Scientist: The target is a response regulator from Mucilaginibacter: MTKTMFKKILVVEDDRKTLSSLYTLLMQHGYEVQTLTEAEYIFQEVTAFNPHLILLGALSHGSNGAMICAALKSAPLTSKIPVISVLGSKQSLVKLYENADCSPDDFIMKPINAQVLLNKIEYRFIAN

The starting nanobody, numbered sequentially along its chain, is: EVQLVESGGGLVQAGGSLRLSCVASGIDISKHVMAWYRQPPGNERDWVATIWRSLLLYADSVKGRFTVSRDNAKNTLYLQMNSLEPEDTATYYCWDLNTAIWGQGTLVTVSS

A model of the two together, with the target as the first chain:
Amino acid sequence: MTKTMFKKILVVEDDRKTLSSLYTLLMQHGYEVQTLTEAEYIFQEVTAFNPHLILLGALSHGSNGAMICAALKSAPLTSKIPVISVLGSKQSLVKLYENADCSPDDFIMKPINAQVLLNKIEYRFIAN
Amino acid sequence: EVQLVESGGGLVQAGGSLRLSCVASGIDISKHVMAWYRQPPGNERDWVATIWRSLLLYADSVKGRFTVSRDNAKNTLYLQMNSLEPEDTATYYCWDLNTAIWGQGTLVTVSS
Repeated sequence: MTKTMFKKILVVEDDRKTLSSLYTLLMQHGYEVQTLTEAEYIFQEVTAFNPHLILLGALSHGSNGAMICAALKSAPLTSKIPVISVLGSKQSLVKLYENADCSPDDFIMKPINAQVLLNKIEYRFIAN
Repeated sequence: EVQLVESGGGLVQAGGSLRLSCVASGIDISKHVMAWYRQPPGNERDWVATIWRSLLLYADSVKGRFTVSRDNAKNTLYLQMNSLEPEDTATYYCWDLNTAIWGQGTLVTVSS
């Protein structure tokens, strides 16, 4: 198969300004993007969209985000989808590791540097 | 062989309550991401609720009225449905994300 395969990214973020910025950036870089503001619907959206990568934003209730990541990694059908966590603070990073329920494939700190994010996404597609 | 068998559906008046059961065999539901879906007549299946360990997720349309739970000793998933409305009329399905197996469904009809 040639290099022309399109990759699908699911962006989960409850802050609409951040979500809109990520959507625009990723679409402009050639990805097929679906967005989700309510993380509770993630399993329905994952099964409907079949994303190649999930960008999981810093949600208001960080414990739900960590549990959602852990749940995705616990199931064979979704465990191989790379998850990049978007974190708003170093405290969120400490909380993520302290709970040990989630091991995302990578993370990125807000404010998001566009090129850093794009590099992390490309790395996950190549590393697979 | 994995099987999910729903039961507890029936006819109930609006405002009433009903508890659905999903008995699983061939899996340990305490280790799987389990969900309830429903399919209203003539419509697509809609997600209702998800349970994994202490993670409980609900669709906006059922929050505060429905409760998903499980009994690990009986390997059974439950959906407690309170304050039922005619729009809750649907065939309700149990689903195991880990194996992608669906149950056969149980019909709930809510009359006005």

All structures and binding effects here are predictions, not measurements.

What does N to Q at binder position 98 do?

Colleague: N98, in CDR3, rests against the target's A75 and P76. The change is predicted to weaken binding sharply, and the variant cannot be reliably placed on the target. Glutamine keeps the amide but adds a carbon, so this loop may leave little room for extra length.

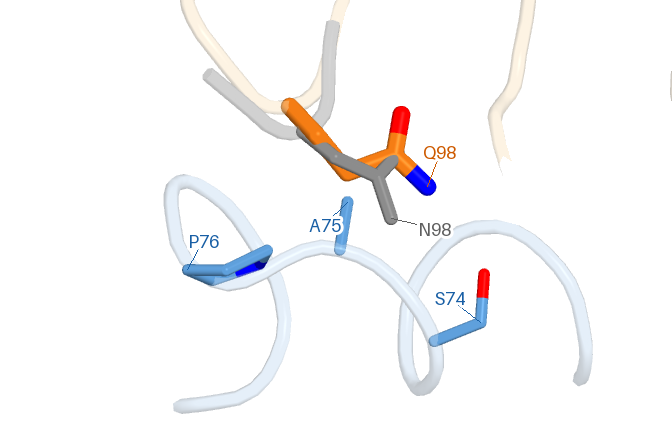
N to Q at position 98 beside target S74, A75 and P76, with the old side chain gray, the new one orange and the target's residues blue. Dashes in these pictures mark polar contacts in a single prediction; only those that persist from model to model count as bonds in the text.

Scientist: What about V to Y at position 33 with A to W at position 59?

Colleague: V33, in CDR1, contacts target F43 and A71, while A59, in CDR2, meets target Y41. The pair comes out far behind in the prediction, with no dependable binding arrangement. Two large rings may crowd the interface, though either could be responsible.

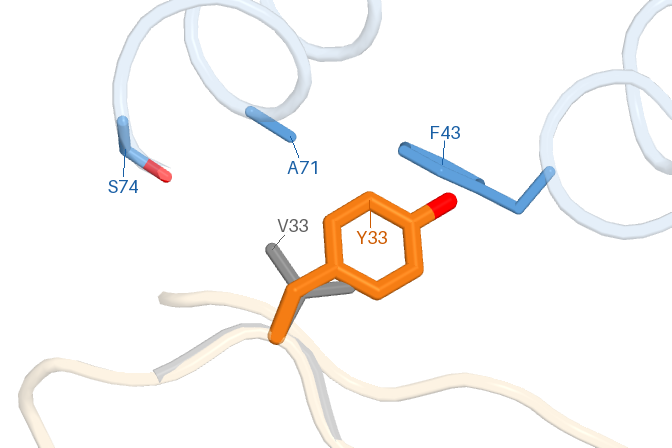
V to Y at position 33, overlaid on the earlier pose, with target F43, A71 and S74.

Scientist: And R to Y at position 53?

Colleague: R53, in CDR2, forms a salt bridge with target D101. Tyrosine underperforms badly in silico, and its pose is uncertain. A neutral ring probably cannot replace the attraction between a positive side chain and that aspartate.

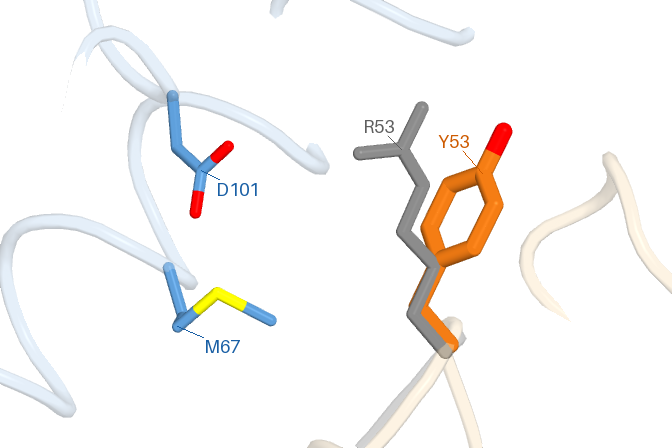
R to Y at position 53, overlaid on the earlier pose, with target M67 and D101.

Scientist: How does W to H at position 95 fare?

Colleague: W95, in CDR3, lies against target T47. This variant comes out behind in the prediction. Histidine makes no lasting contact with the target, perhaps because its smaller, more polar ring covers less surface.

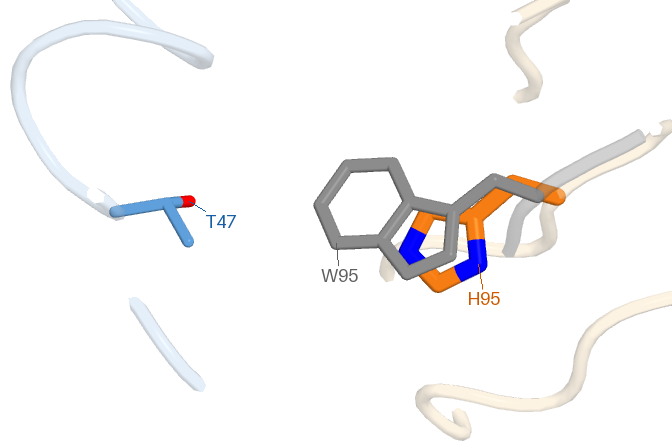
W to H at position 95, with target T47.

Scientist: Suppose we combine R to L at position 53 and L to F at position 55?

Colleague: R53 pairs with target D101, and L55, also in CDR2, nestles against target M67 and I68. Predicted binding is much weaker, and no trustworthy pose emerges. Lost charge, added bulk or both could explain it.

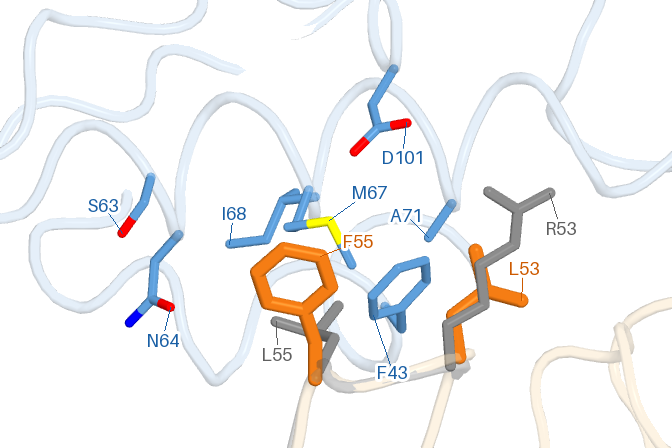
R to L at position 53 and L to F at position 55, overlaid on the earlier pose, with target residues including M67, I68 and D101.

Scientist: What happens with L to V at position 57 and Y to I at position 58?

Colleague: Both are in CDR2: L57 leans on target E40 and F43, and Y58 only grazes E40. The variant falls far behind in the prediction and has no clear placement. Valine may be too short to reach F43, or the tyrosine may support the binder's own structure. The starting design remains the current lead.

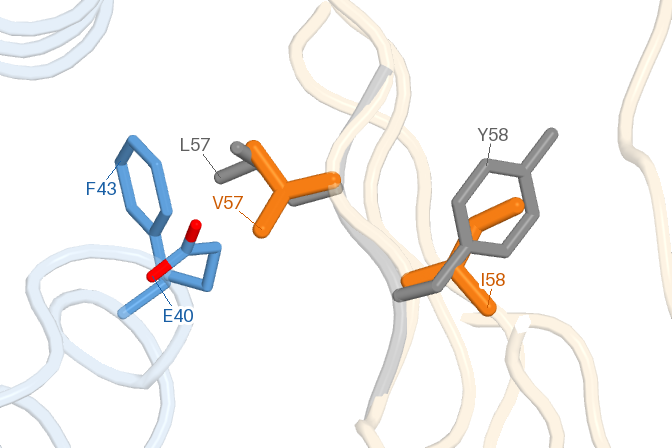
L to V at position 57 and Y to I at position 58, overlaid on the earlier pose, with target E40 and F43.

Scientist: What about L to F at position 97?

Colleague: L97, in CDR3, sits against target F43, A75 and T78. Phenylalanine is predicted to strengthen binding, and this variant becomes the current lead. It touches the same residues, so its broader ring probably fills this largely nonpolar patch more completely.

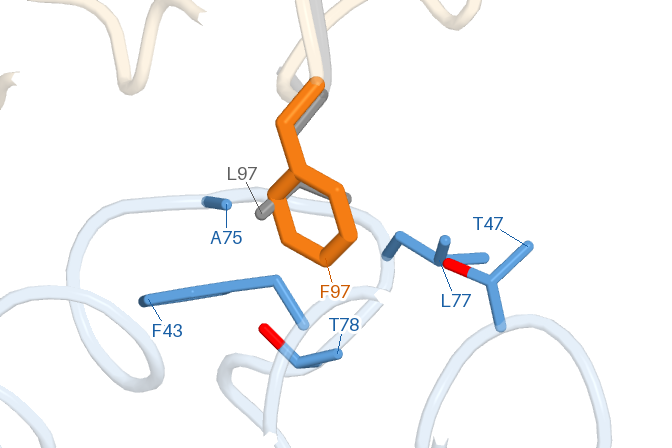
L to F at position 97, with target residues including F43, A75 and T78.

Scientist: And I to L at position 29 with V to I at position 33?

Colleague: In CDR1, I29 has no regular contact with the target, while V33 meets target F43 and A71. The pair outperforms the current lead in silico, so both changes are carried forward alongside F97. L29 still stays off the target, and I33 keeps the same partners. Isoleucine's extra carbon may tighten the fit, but position 29 could also contribute by shaping the loop.

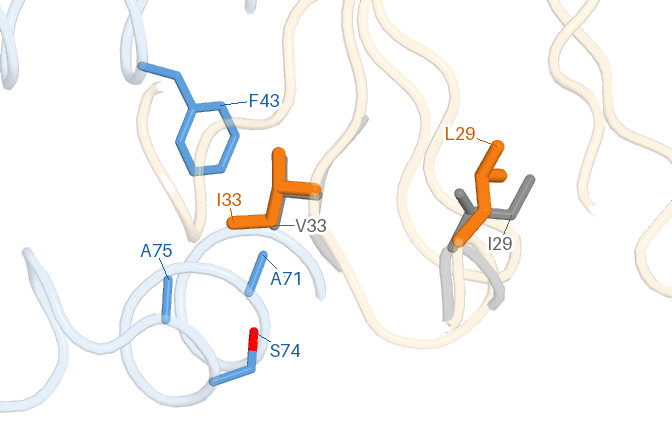
I to L at position 29 and V to I at position 33, with target F43, A71, S74 and A75.

Scientist: How about S to H at position 54 with F to Y at position 97?

Colleague: S54, in CDR2, just brushes target M67, and F97 contacts target F43, A75 and T78. Together the changes are predicted to weaken binding. H54 rests more fully on M67 and Y97 keeps the same neighbors, so the contacts alone don't explain it. Tyrosine's hydroxyl may be awkward in a nonpolar patch, but the histidine cannot be ruled out.

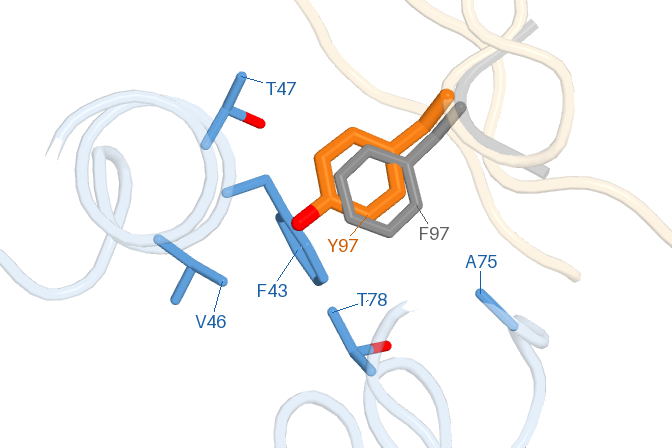
F to Y at position 97, with target residues including F43, A75 and T78.

Scientist: What does S to T at position 54 do?

Colleague: The serine has only that glancing contact with target M67. Threonine comes out about level in the prediction, so S54 stays. It touches M67 just as lightly, suggesting that the added methyl finds little to engage.

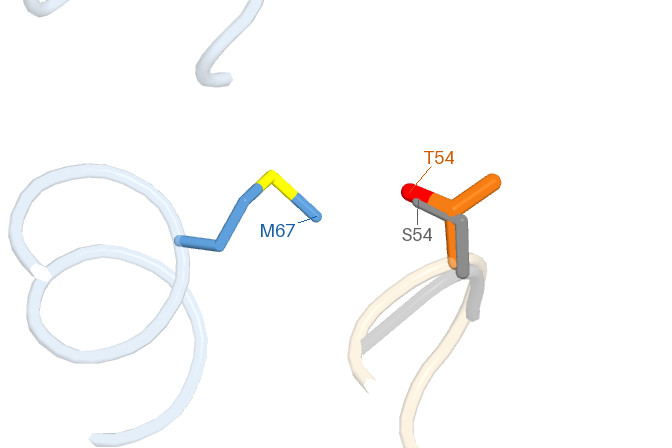
S to T at position 54, with target M67.

Scientist: And F to N at position 97?

Colleague: The ring of F97 covers the patch formed by target F43, A75 and T78. Asparagine underperforms by a wide margin in silico, leaving the pose unresolved. A small polar amide is probably a poor substitute for that hydrophobic surface.

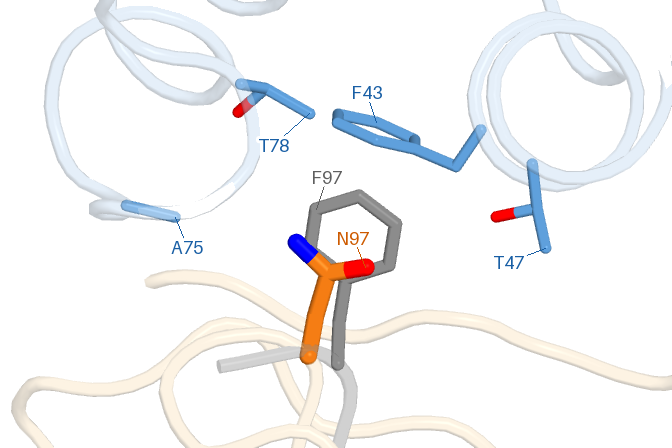
F to N at position 97, with target F43, T47, A75 and T78.

Scientist: What about L to K at position 55?

Colleague: In the current lead, L55 lies against target N64, M67 and I68. Lysine is predicted to weaken binding greatly, and the model finds no convincing placement. Pressing a charge against methionine and isoleucine likely costs it water without supplying a compensating partner.

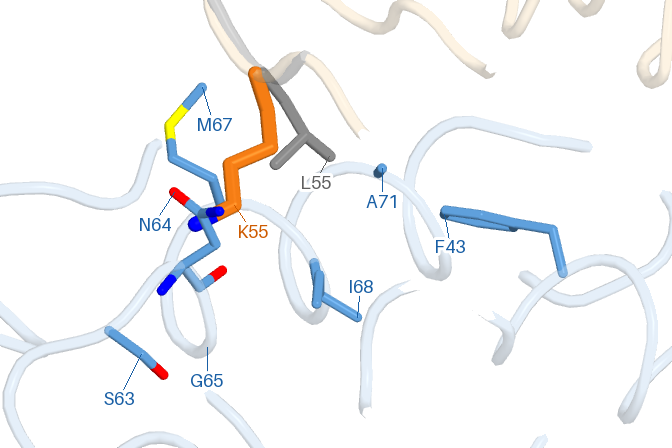
L to K at position 55, overlaid on the earlier pose, with target residues including N64, M67 and I68.

Scientist: How does R to W at position 53 fare?

Colleague: The arginine still makes its salt bridge to target D101. Tryptophan comes out behind in the prediction. It loses the bridge and only skims target M67, which apparently does not repay the missing charge.

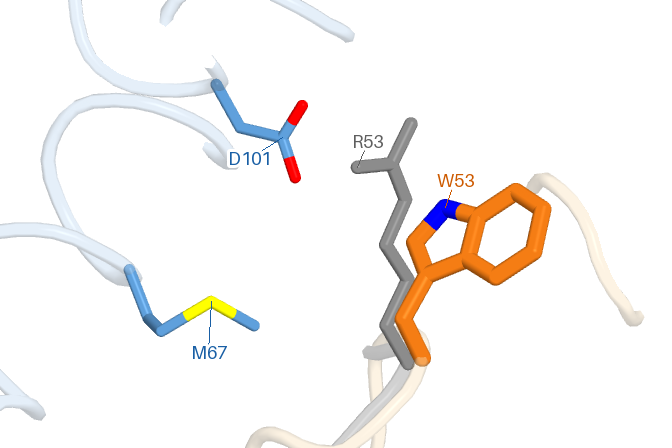
R to W at position 53, with target M67 and D101.

Scientist: And S to D at position 54?

Colleague: S54 makes only light contact with target M67. Predicted binding is essentially unchanged, and serine is retained. Aspartate also just brushes M67, so the position may be exposed enough for a charge to stay in water.

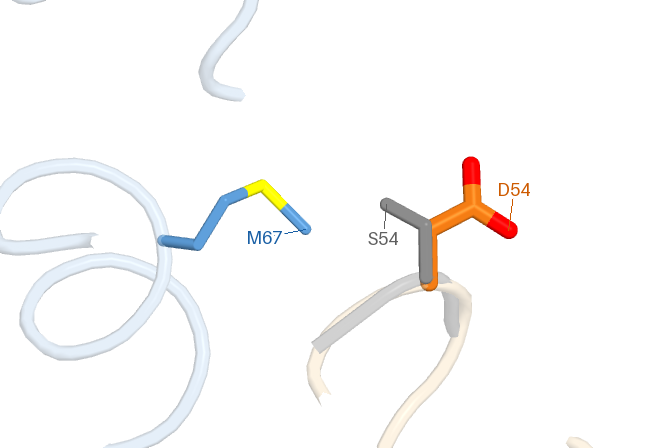
S to D at position 54, with target M67.

Scientist: What happens with F to D at position 97?

Colleague: F97 fits against target F43, A75 and T78. With aspartate, the variant drops far behind in the prediction and lacks a reliable pose. As with asparagine, the hydrophobic contact is probably lost, and burying a negative charge would add a further cost.

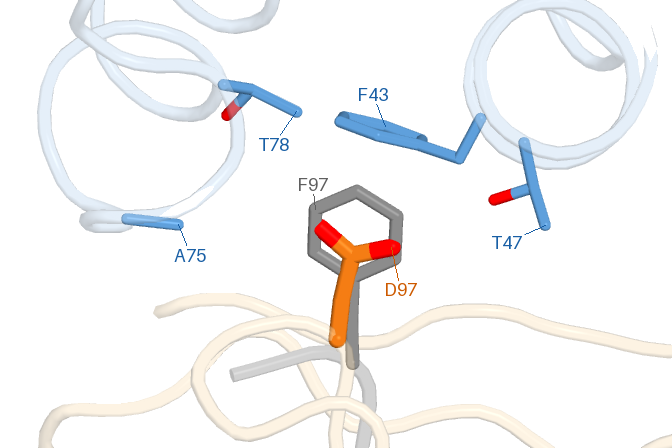
F to D at position 97, with target F43, T47, A75 and T78.

Scientist: What about R to K at position 53?

Colleague: R53 is the salt bridge partner of target D101. Lysine performs about equally in silico, so the current lead keeps arginine. K53 only lightly touches target M67 and D101, without a clear bridge. Since every variant with a neutral residue here falls behind, positive charge near D101 may matter more than exact pairing.

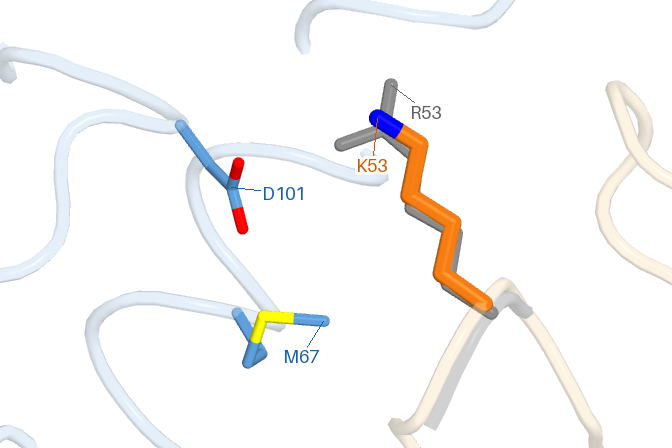
R to K at position 53, with target M67 and D101.

Scientist: Which design is best overall?

Colleague: The one carrying I to L at position 29, V to I at position 33 and L to F at position 97. It comes out far ahead of the start in the prediction, with a confidently modelled interface. Its sequence is: EVQLVESGGGLVQAGGSLRLSCVASGIDLSKHIMAWYRQPPGNERDWVATIWRSLLLYADSVKGRFTVSRDNAKNTLYLQMNSLEPEDTATYYCWDFNTAIWGQGTLVTVSS

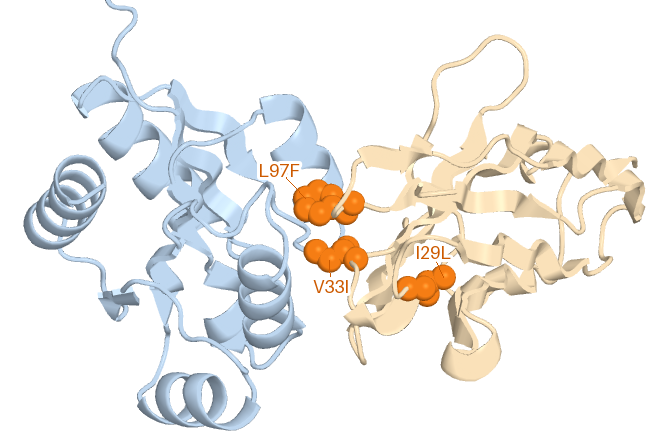
The final complex, with the target pale blue, the binder pale orange and the side chains that differ from the start as orange spheres.

Scientist: So what does this target want from a binder?

Colleague: The predictions favor well-fitted hydrophobic side chains around the target's helical F43, which binder I33, T50, L57 and F97 all touch. Phenylalanine does best of those tried at 97, and isoleucine at 33 is favored together with leucine at 29. They also favor leucine at 55 against target M67 and I68, tryptophan at 95, asparagine at 98 beside target A75 and P76, and arginine or lysine at 53 near target D101.

Other binder contacts are present but untested. W52 lies along target M67, A70 and A71 and hydrogen bonds to S74. In the framework, W47 meets target E40, Y41 and Q44, K63 forms a salt bridge with E40, and D60 makes a backbone hydrogen bond to Y41, despite sitting near the like-charged E38.

Binder position 54 tolerates threonine or aspartate without predicted gain. The predictions argue against small polar or charged residues at 97, lysine at 55, neutral residues at 53 and glutamine at 98. They also disfavor large rings at 33 and 59 together, and smaller side chains at 57 and 58 together.